Biochemist: The target is a bacterial methylated-DNA--[protein]-cysteine S-methyltransferase: MKSNFKTKVYKICSYIPKGKVATYGQLAKLAGKSKAARAVGVFMKNNPDAPIVPCHRVVASDGKLIGYSGVGGIAQKKKMLIDEGVSFKNNKVDLSRSQWIK

The starting antibody Fv, with VH and VL each numbered sequentially, is: VH: QVQLVQSGAEVKKPGASVKVSCKASGYISKSYNINWMRQAPGQGLEWMGWISLKNGKTTYADKFQGRVTFTLDTSISTAYMELSRLRSDDTAVYYCARQSIYPDAMDYWGQGTLVTVSS VL: DVVMTQSPLSLPVTLGQPASISCRSSQSLLDLDIVSDLHWYLQKPGQSPQLLIYLARKRSSGVPDRFSGSGSGTDFTLKISRVEAEDVGVYYCMQTRQTPLTFGQGTKLEIK

Here is the predicted structure of the unmutated complex.
């Protein structure tokens, strides 16, 4: 099924495993537009199907939590990630331990 | 909670047409497709095509191209499937299902509509 | 067209025992080199199909964790760790990588 960039981004996001995270740039690259990380951020903000599309698992390139439009904001996003087994260092996700790559 | 409610069973003669409705209740995003499948008695599932809720564009399986038409009435949240020039081997239960664009599985199905074609 | 082939087509199982169903596609279902567009459905007797597993390995909401999916590309497996009476029905794999969307033939699971 051929799909547009937005649809590809949401599909890839759906595949991020529990306990792992991806960066906005990583999703942009996987979806075929490596320079479009800002657009991915808008798509995550406007996610219509949380938590089926697990936008809480998407973080900045340095592991910083930028936002979460669901109930509870960034604090809830951090709690969800910790509960899922994501590692934090200095209030950022430890990408060396928790970044999804495959 | 999402529900897809289909119209009731139909008995048709060969050469006639049938129009099955699929009314959605609950949350339905325009980013979804409505798919149509059928299942002949004792047989497996067969995909007939879909219609996009975003723009009304249709995709039909080649087997049904020229005989099937999907339409929408968005004012009443209802999708329709019309199958023409019916044959006895069109006897089946017809299903509608919601397909998310991400992931693209069909997560909610209608209850099915039995269409019997007999002379 | 992508042909989906299930094995076995009939699966009698003793209550409490594991079950395994294979699904093979004639073409790779891998999209973006990491995502397989393969989904599993259960049709219980007299009911509409219901989604069990999507994207090869993710459980749908409300599906017990005794159900698991695995595989990538062309070879996929649905496993039930301990079969219960409510698991009776016909299991279908379905691909959404390309149109026409296609189902496997179905695997009828029965308690023996």
């Amino acid at each position: 099924m051929k799909s547009n960039f937005k649809t590809k981004v949401y599909k890839i996001c759906s595949y991020i495993p529990k306990g792992k995270v991806a960066t906005y740039g990583q999703l942009a690259k996987l979806a075929g537009k490596s320079k479009a990380a800002r657009a991915v951020g808008v798509f995550m903000k406007n996610n219509p199907d949380a938590p089926i599309v697990p936008c809480h698992r998407v973080v900045a390139s340095d592991g910083k939590l930028i936002g979460y439009s669901g109930v509870g904001g960034i604090a809830q996003k951090k709690k969800m990630l910790i509960d899922e087994g994501v590692s934090f260092k200095n209030n950022k996700v430890d990408l060396s331990r928790s970044q999804w790559i495959k | 909670q999402v529900q897809l409610v289909q119209s009731g069973a139909e008995v048709k003669k060969p050469g006639a047409s049938v129009k099955v409705s699929c009314k959605a209740s609950g949350y339905i995003s325009k980013s979804y497709n409505i798919n149509w499948m059928r299942q002949a008695p004792g047989q497996g599932l067969e995909w007939m095509g879909w219609i996009s809720l975003k723009n009304g564009k249709t995709t039909y399986a080649d087997k049904f191209q020229g005989r099937v038409t999907f339409t929408l009435d968005t004012s009443i949240s209802t999708a329709y499937m019309e199958l023409s020039r019916l044959r006895s081997d069109d006897t089946a239960v017809y299903y509608c299902a919601r397909q998310s664009i991400y992931p693209d599985a069909m997560d909610y199905w209608g209850q099915g509509t039995l269409v019997t074609v007999s002379s | 067209d992508v042909v989906m082939t299930q094995s076995p087509l009939s699966l009698p199982v003793t209550l409490g025992q594991p079950a395994s169903i294979s699904c093979r596609s004639s073409q790779s279902l891998l999209d973006l080199d990491i995502v397989s567009d393969l989904h599993w459905y259960l049709q219980k007797p007299g009911q509409s199909p219901q989604l069990l597993i999507y994207l090869a390995r993710k459980r749908s909401s409300g599906v017990p964790d005794r159900f698991s999916g695995s595989g990538s590309g062309t070879d996929f497996t649905l496993k039930i760790s301990r079969v219960e009476a409510e698991d009776v029905g016909v299991y279908y794999c379905m691909q959404t990588r390309q149109t026409p969307l296609t189902f496997g033939q179905g695997t009828k699971l029965e308690i023996k």

Structural biologist: Every structure and every effect on binding we discuss comes from computation, not from measurement.

Biochemist: Could you check whether swapping VL aspartate 37 to tryptophan gives the target a stronger partner than the starting design?

Structural biologist: No, a weaker one is predicted. Neither version settles into a reliable position on the target, so contacts can't tell us why a bulky ring fares worse than a small acid at this CDR-L1 site. The start remains our baseline.

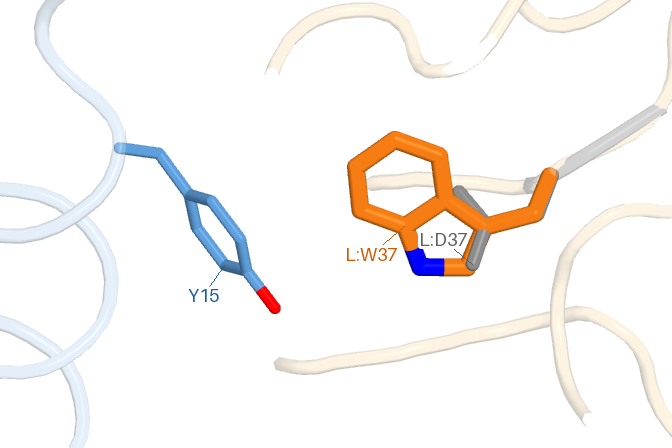
VL aspartate 37 to tryptophan near target Tyr15, with the old binder laid onto the new pose, the old side chain gray, the new one orange and the target blue. In every panel, a dashed line is a polar contact in that particular model; a bond that most other predictions lack is treated as absent in the text.

Biochemist: Can I order VL isoleucine 34 to glycine without worrying about losing binding?

Structural biologist: No, predicted binding drops. Glycine removes a hydrophobic side chain from CDR-L1 and loosens the backbone. Either could matter, but the placement is too uncertain, before and after, to say.

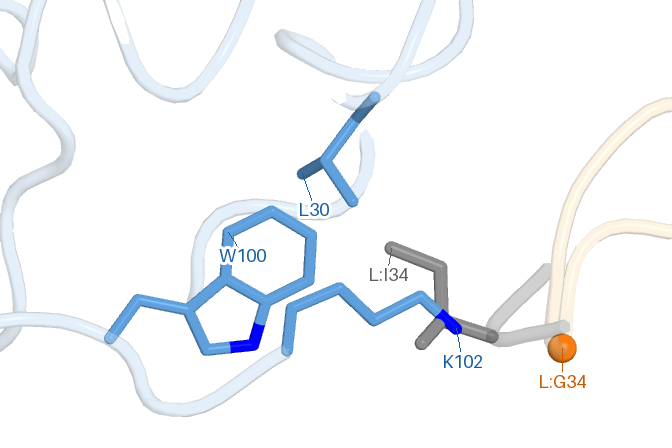
VL isoleucine 34 to glycine, with target Leu30, Trp100 and Lys102.

Biochemist: Would you keep or drop the variant taking VH lysine 54 to tyrosine?

Structural biologist: Drop it; modelled binding suffers. This trades a flexible positive side chain in CDR-H2 for an aromatic one. With no dependable arrangement for either complex, I have no structural explanation.

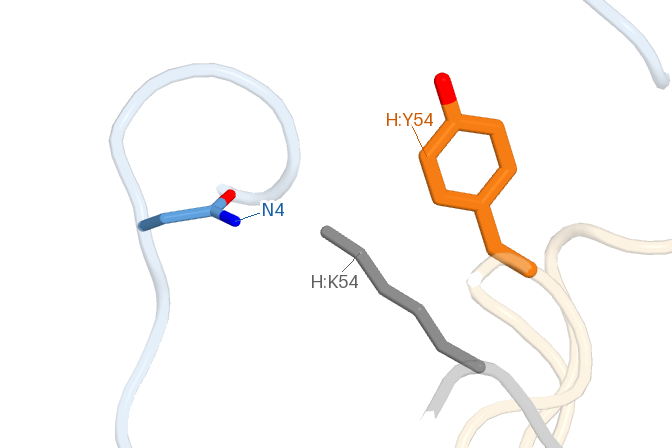
VH lysine 54 to tyrosine, with target Asn4.

Biochemist: Does VH serine 100 to histidine make a stronger partner than the baseline?

Structural biologist: Yes, a stronger one in the prediction, and it becomes the baseline. The serine version has no reliable placement, whereas the histidine, in CDR-H3, rests against Asp49 and Ile52 in a target loop. Its ring reaches farther than serine and offers both a flat surface and polar nitrogens, which plausibly suits a hydrophobic residue lying beside an acid.

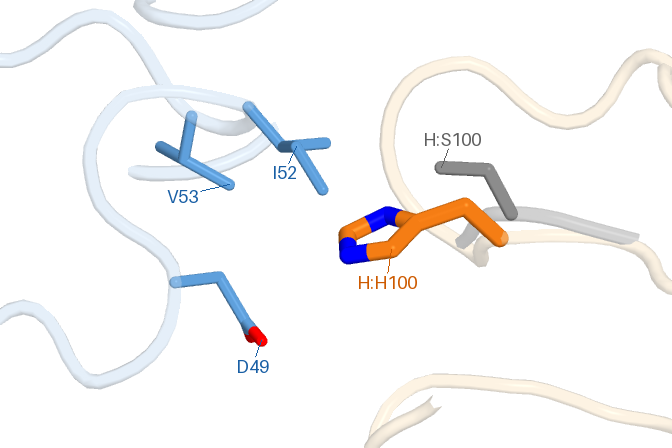
VH serine 100 to histidine, with target Asp49, Ile52 and Val53 and the old binder laid onto the new pose.

Biochemist: Is VL leucine 32 to aspartate safe to order?

Structural biologist: No, binding is expected to fall sharply. This CDR-L1 leucine lies against Ile12 on a target helix, and with aspartate the complex loses its well-defined arrangement. Putting a charge against that hydrophobic side chain probably costs water contacts and offers little in return.

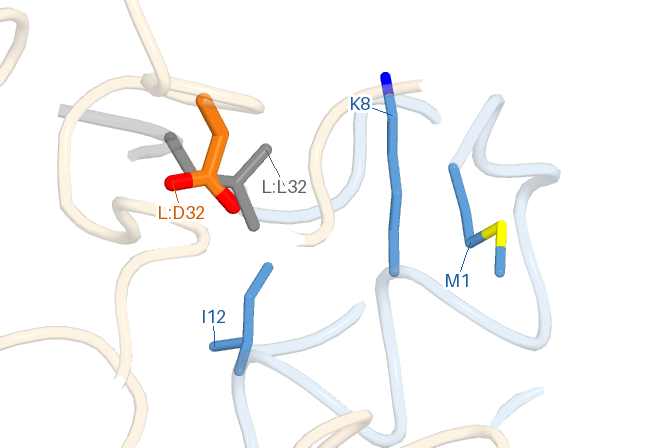
VL leucine 32 to aspartate, with target Met1, Lys8 and Ile12.

Biochemist: What about VL valine 35 to isoleucine: keep or drop?

Structural biologist: Keep it; predicted binding improves. Valine at this CDR-L1 position touches only target Tyr15, while isoleucine also reaches Lys11 and Ile12 on the same helix. The extra carbon seems to fill available space while preserving the branched shape. The baseline now carries this swap along with VH His100.

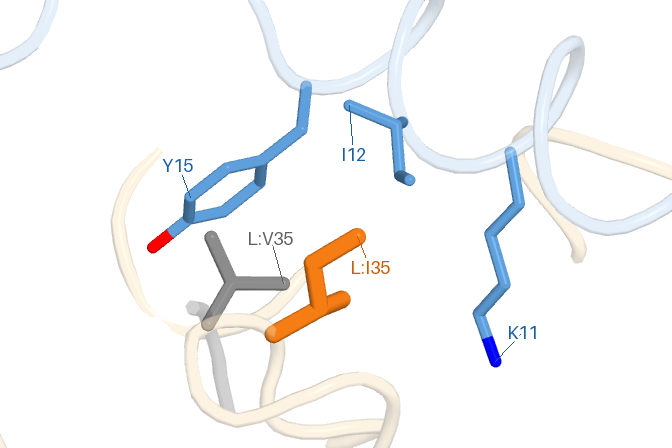
VL valine 35 to isoleucine, with target Lys11, Ile12 and Tyr15.

Biochemist: Would VH proline 103 to valine give the target a stronger partner?

Structural biologist: No, a roughly equivalent one as modelled, so the baseline stands. The CDR-H3 proline sits against target Ser14, while valine only grazes Ser14 and Ile52. Around target Lys11, VH Asp104 gains a salt bridge, VL Asp31 loses its packing, and the like charge of VL Arg97 is no longer close. The gains and losses may cancel.

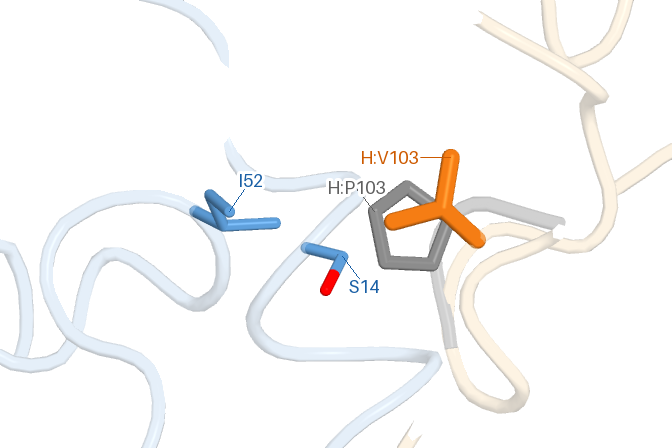
VH proline 103 to valine, with target Ser14 and Ile52.

Biochemist: Can I order VL leucine 32 to phenylalanine without risking binding?

Structural biologist: No, a large drop is predicted. Both side chains meet target Lys8, Lys11 and Ile12. VL Asp31 stops packing against target Lys11 and VL Arg97 no longer sits near it, but the previous variant tolerates those same changes, so the contacts don't readily explain the loss. With aspartate also faring badly, I infer that this site needs leucine's shape as well as its hydrophobicity.

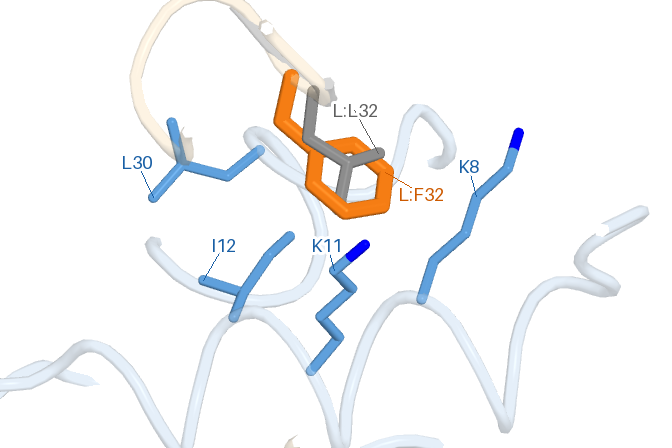
VL leucine 32 to phenylalanine, with target Lys8, Lys11, Ile12 and Leu30.

Biochemist: Would you keep VL leucine 55 to threonine?

Structural biologist: Drop it; computed binding suffers. Either residue at this CDR-L2 position contacts target Tyr15, though the smaller, more polar threonine may cover the ring less well. Elsewhere, VH Tyr102 gains contact with target Lys11, but VH Tyr27 loses its hydrogen bond to the backbone of target Pro48. VH Pro103 also comes away from target Ser14, and VL Ile35 from target Ile12.

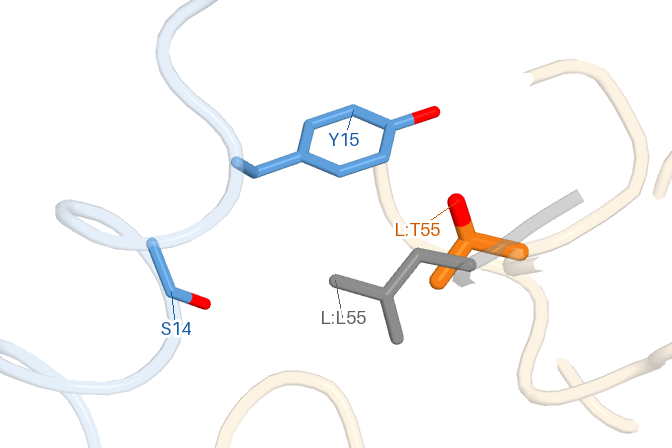
VL leucine 55 to threonine, with target Ser14 and Tyr15.

Biochemist: Could you check whether VL arginine 57 to tyrosine makes a stronger partner?

Structural biologist: It makes a weaker one, by prediction. The CDR-L2 arginine only brushes target Tyr15, whereas tyrosine hydrogen-bonds to that residue's backbone and lies against both it and target Pro17. VH Tyr102 also reaches target Lys11, and VL Arg97 is no longer near that like charge. All this looks favorable, so the contacts leave the result unexplained.

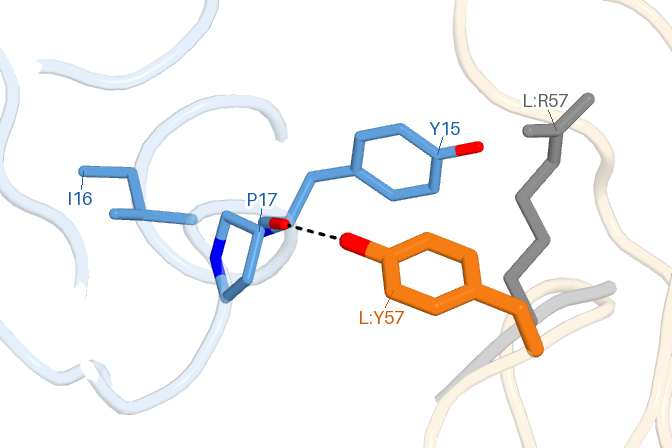
VL arginine 57 to tyrosine, with target Tyr15, Ile16 and Pro17.

Biochemist: Can I order VL arginine 97 to threonine and count on keeping binding?

Structural biologist: No, modelled binding falls steeply. This CDR-L3 arginine sits near the positive charge of target Lys11, while threonine instead makes a backbone-to-backbone hydrogen bond with target Met1. However, VL Leu32 loses its contact with target Lys11. Disturbed packing on the helix may outweigh any relief from repulsion.

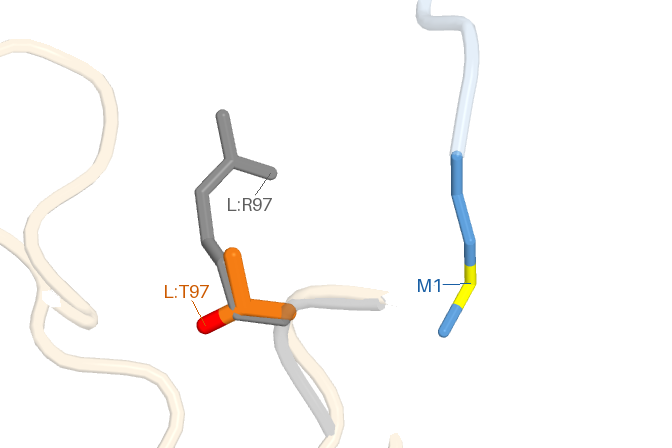
VL arginine 97 to threonine, with target Met1.

Biochemist: Keep or drop VL aspartate 31 to glycine?

Structural biologist: Drop it; predicted binding suffers badly. The CDR-L1 aspartate lies against target Lys11 and forms a salt bridge with it, and the glycine variant can't be placed with confidence. That suggests the charge pair helps anchor the loop, although glycine's flexibility could also contribute to the loss.

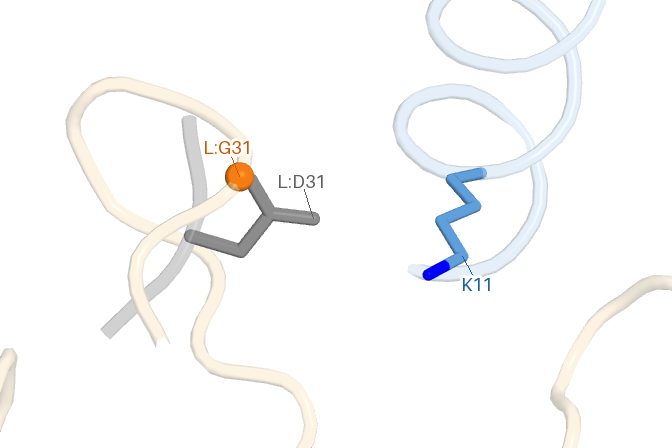
VL aspartate 31 to glycine, with target Lys11.

Biochemist: Does the target get a stronger partner from VL isoleucine 35 to phenylalanine?

Structural biologist: No, a far weaker one is predicted. Isoleucine spans target Lys11, Ile12 and Tyr15; phenylalanine keeps only Ile12 and reaches target Trp100 instead. The backbone hydrogen bond from VL Ile34 to target Tyr15 goes, as do the VH Tyr27 bond to target Pro48 and the VH Pro103 contact with target Ser14. The ring is probably too bulky and shifts both chains.

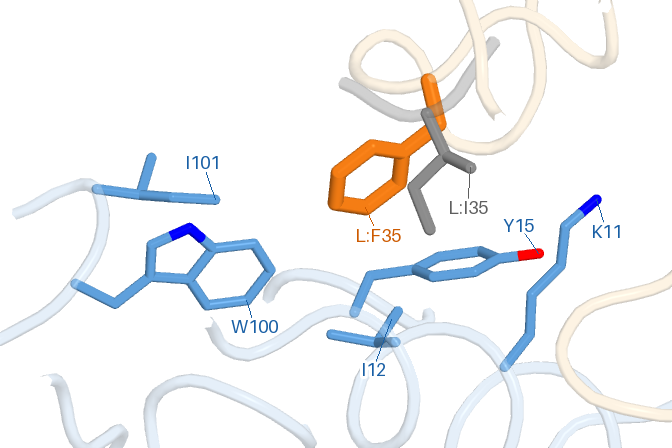
VL isoleucine 35 to phenylalanine, with target Lys11, Ile12, Tyr15 and Trp100.

Biochemist: Could I safely order VL leucine 55 to valine?

Structural biologist: No, binding is expected to drop. Valine retains leucine's contact with target Tyr15. As with threonine, VH Tyr102 gains target Lys11, while VH Tyr27 loses its bond to target Pro48 and VH Pro103 leaves target Ser14. A possible repulsion between VL Lys58 and target Arg57 also disappears. Since polar and nonpolar replacements both do worse, leucine's longer reach seems to matter.

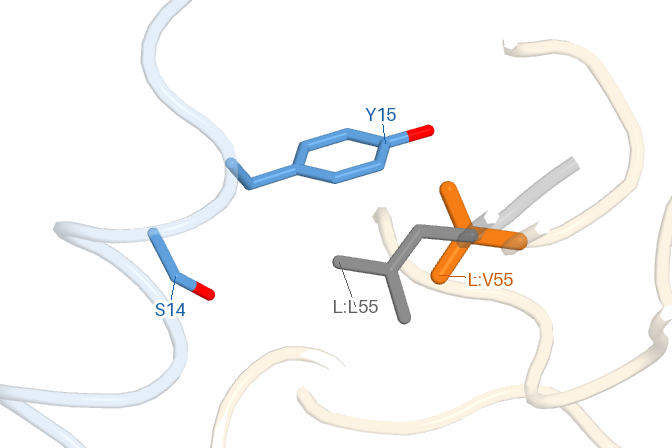
VL leucine 55 to valine, with target Ser14 and Tyr15.

Biochemist: Would you keep or drop VH proline 103 to asparagine?

Structural biologist: Keep it; computed binding improves, and the swap joins the baseline. Proline rests on target Ser14, which asparagine only skims. VH Tyr27 loses its bond to target Pro48, VL Asp31 loses its packing on target Lys11, and VL Arg97 is no longer close to that lysine. These contacts don't explain the gain. Valine brings no such benefit, so asparagine's polarity or backbone preferences may count for more than simply removing proline.

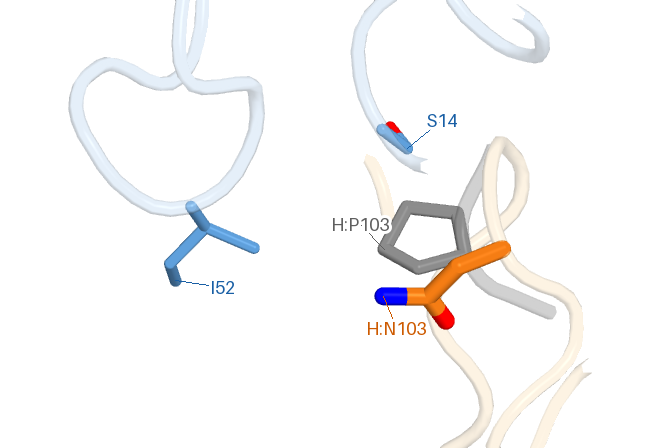
VH proline 103 to asparagine, with target Ser14 and Ile52.

Biochemist: Is the variant with VH tyrosine 27 to lysine a stronger partner than that baseline?

Structural biologist: No, it is predicted to be about equivalent, so tyrosine stays. In this baseline the CDR-H1 tyrosine hydrogen-bonds to target Asp49 and lies against Asp49 and Ile52, while lysine finds no lasting contact. Meanwhile, VL Lys58 gains contact with target Ser14, and VL Arg57 loses a hydrogen bond to target Tyr15. The tyrosine's contacts appear dispensable, or else are compensated.

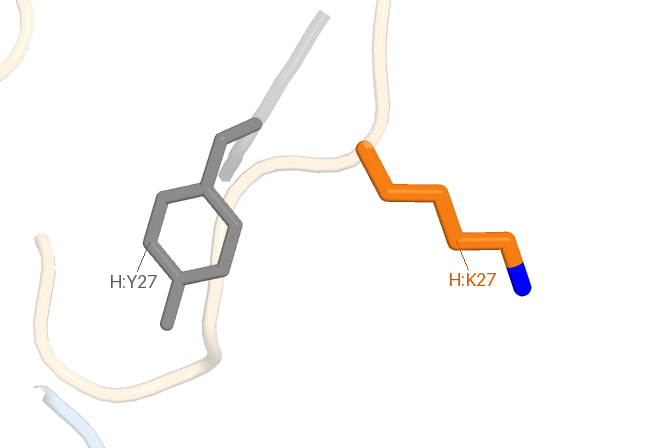
VH tyrosine 27 to lysine, with the old binder laid onto the new pose and no target residue close enough to draw.

Biochemist: Can I order VL isoleucine 35 to proline without losing binding?

Structural biologist: No, the prediction is a large loss. Proline keeps target Tyr15 but gives up Lys11 and Ile12, and VL Leu32 loses those two as well. VL Asp31 switches its salt bridge from target Lys11 to Lys8. A new bridge from VH Asp104 to target Lys11 and contact between VL Ile34 and target Ile12 apparently can't compensate. Proline's constrained backbone probably reshapes CDR-L1.

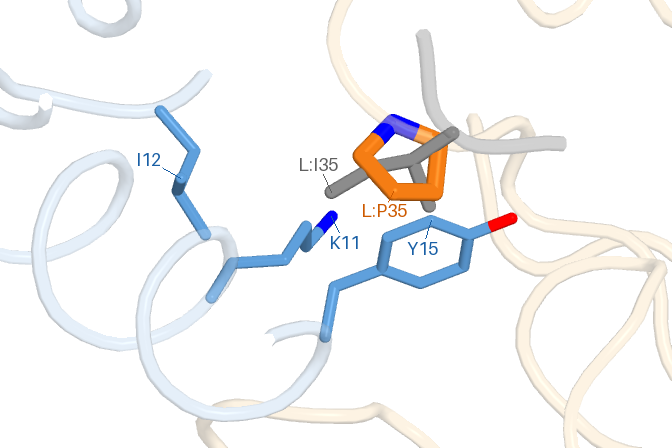
VL isoleucine 35 to proline, with target Lys11, Ile12 and Tyr15.

Biochemist: Would you keep VL aspartate 37 to serine or drop it?

Structural biologist: Either way; predicted binding hardly shifts, and the baseline keeps aspartate. Its salt bridge to target Lys11 is lost, and serine makes no consistent contact. VL Ile34 and VL Arg57 stop packing against target Tyr15, while VH Tyr102 gains target Lys11. This bridge seems optional, so tryptophan's poorer showing in the starting design may reflect bulk more than lost charge.

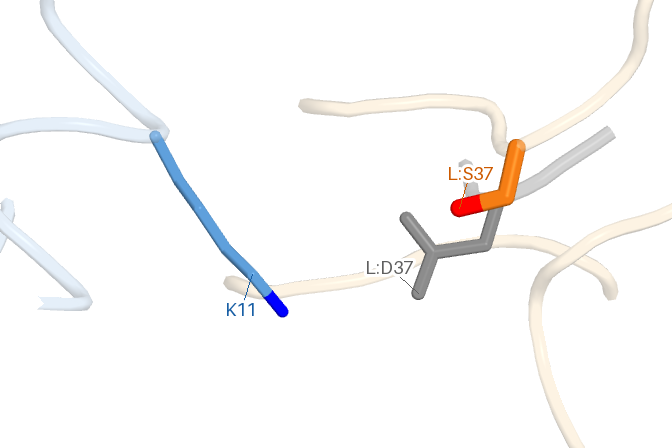
VL aspartate 37 to serine, with target Lys11.

Biochemist: Which design comes out best overall?

Structural biologist: The one combining VH serine 100 to histidine, VH proline 103 to asparagine and VL valine 35 to isoleucine. Its predicted binding is far better than the start's, and its interface is confidently modelled. Its sequence is: VH: QVQLVQSGAEVKKPGASVKVSCKASGYISKSYNINWMRQAPGQGLEWMGWISLKNGKTTYADKFQGRVTFTLDTSISTAYMELSRLRSDDTAVYYCARQHIYNDAMDYWGQGTLVTVSS VL: DVVMTQSPLSLPVTLGQPASISCRSSQSLLDLDIISDLHWYLQKPGQSPQLLIYLARKRSSGVPDRFSGSGSGTDFTLKISRVEAEDVGVYYCMQTRQTPLTFGQGTKLEIK

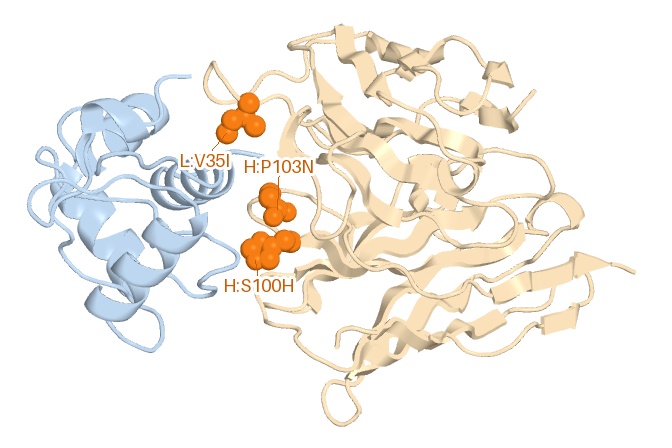
The whole final complex, with the target pale blue, the binder pale orange and the side chains that differ from the start as orange spheres.

Biochemist: So what does this target want from a binder?

Structural biologist: The predictions favor closely fitted aliphatic side chains along the target helix bearing Lys8, Lys11, Ile12 and Tyr15. That means leucine at VL 32, isoleucine at VL 35 and leucine at VL 55, with VL Ile34 spanning target Tyr15, Leu30 and Trp100. They also favor an acid at VL 31 to pair with target Lys11, whereas VL 37 accepts serine in place of its acid.

On the target loop, they favor histidine at VH 100, which in the final model hydrogen-bonds to Asp49 and rests against Asp49 and Ile52. VH Ser29 and Ser31 also meet target Asp49, and VH Tyr102 covers target Thr7, Tyr10 and Val53, though no variant tests those three binder positions. Asparagine is preferred at VH 103 despite little direct contact, and VH 27 tolerates lysine.

The predictions argue against phenylalanine at VL 32 or 35, aspartate at VL 32, glycine at VL 31 or 34, proline at VL 35, tryptophan at VL 37 and shorter side chains at VL 55. They also favor leaving VH Lys54, VL Arg57 and VL Arg97 in place over the replacements tried. As those arginines show, adding contacts or removing an apparent repulsion need not improve predicted binding.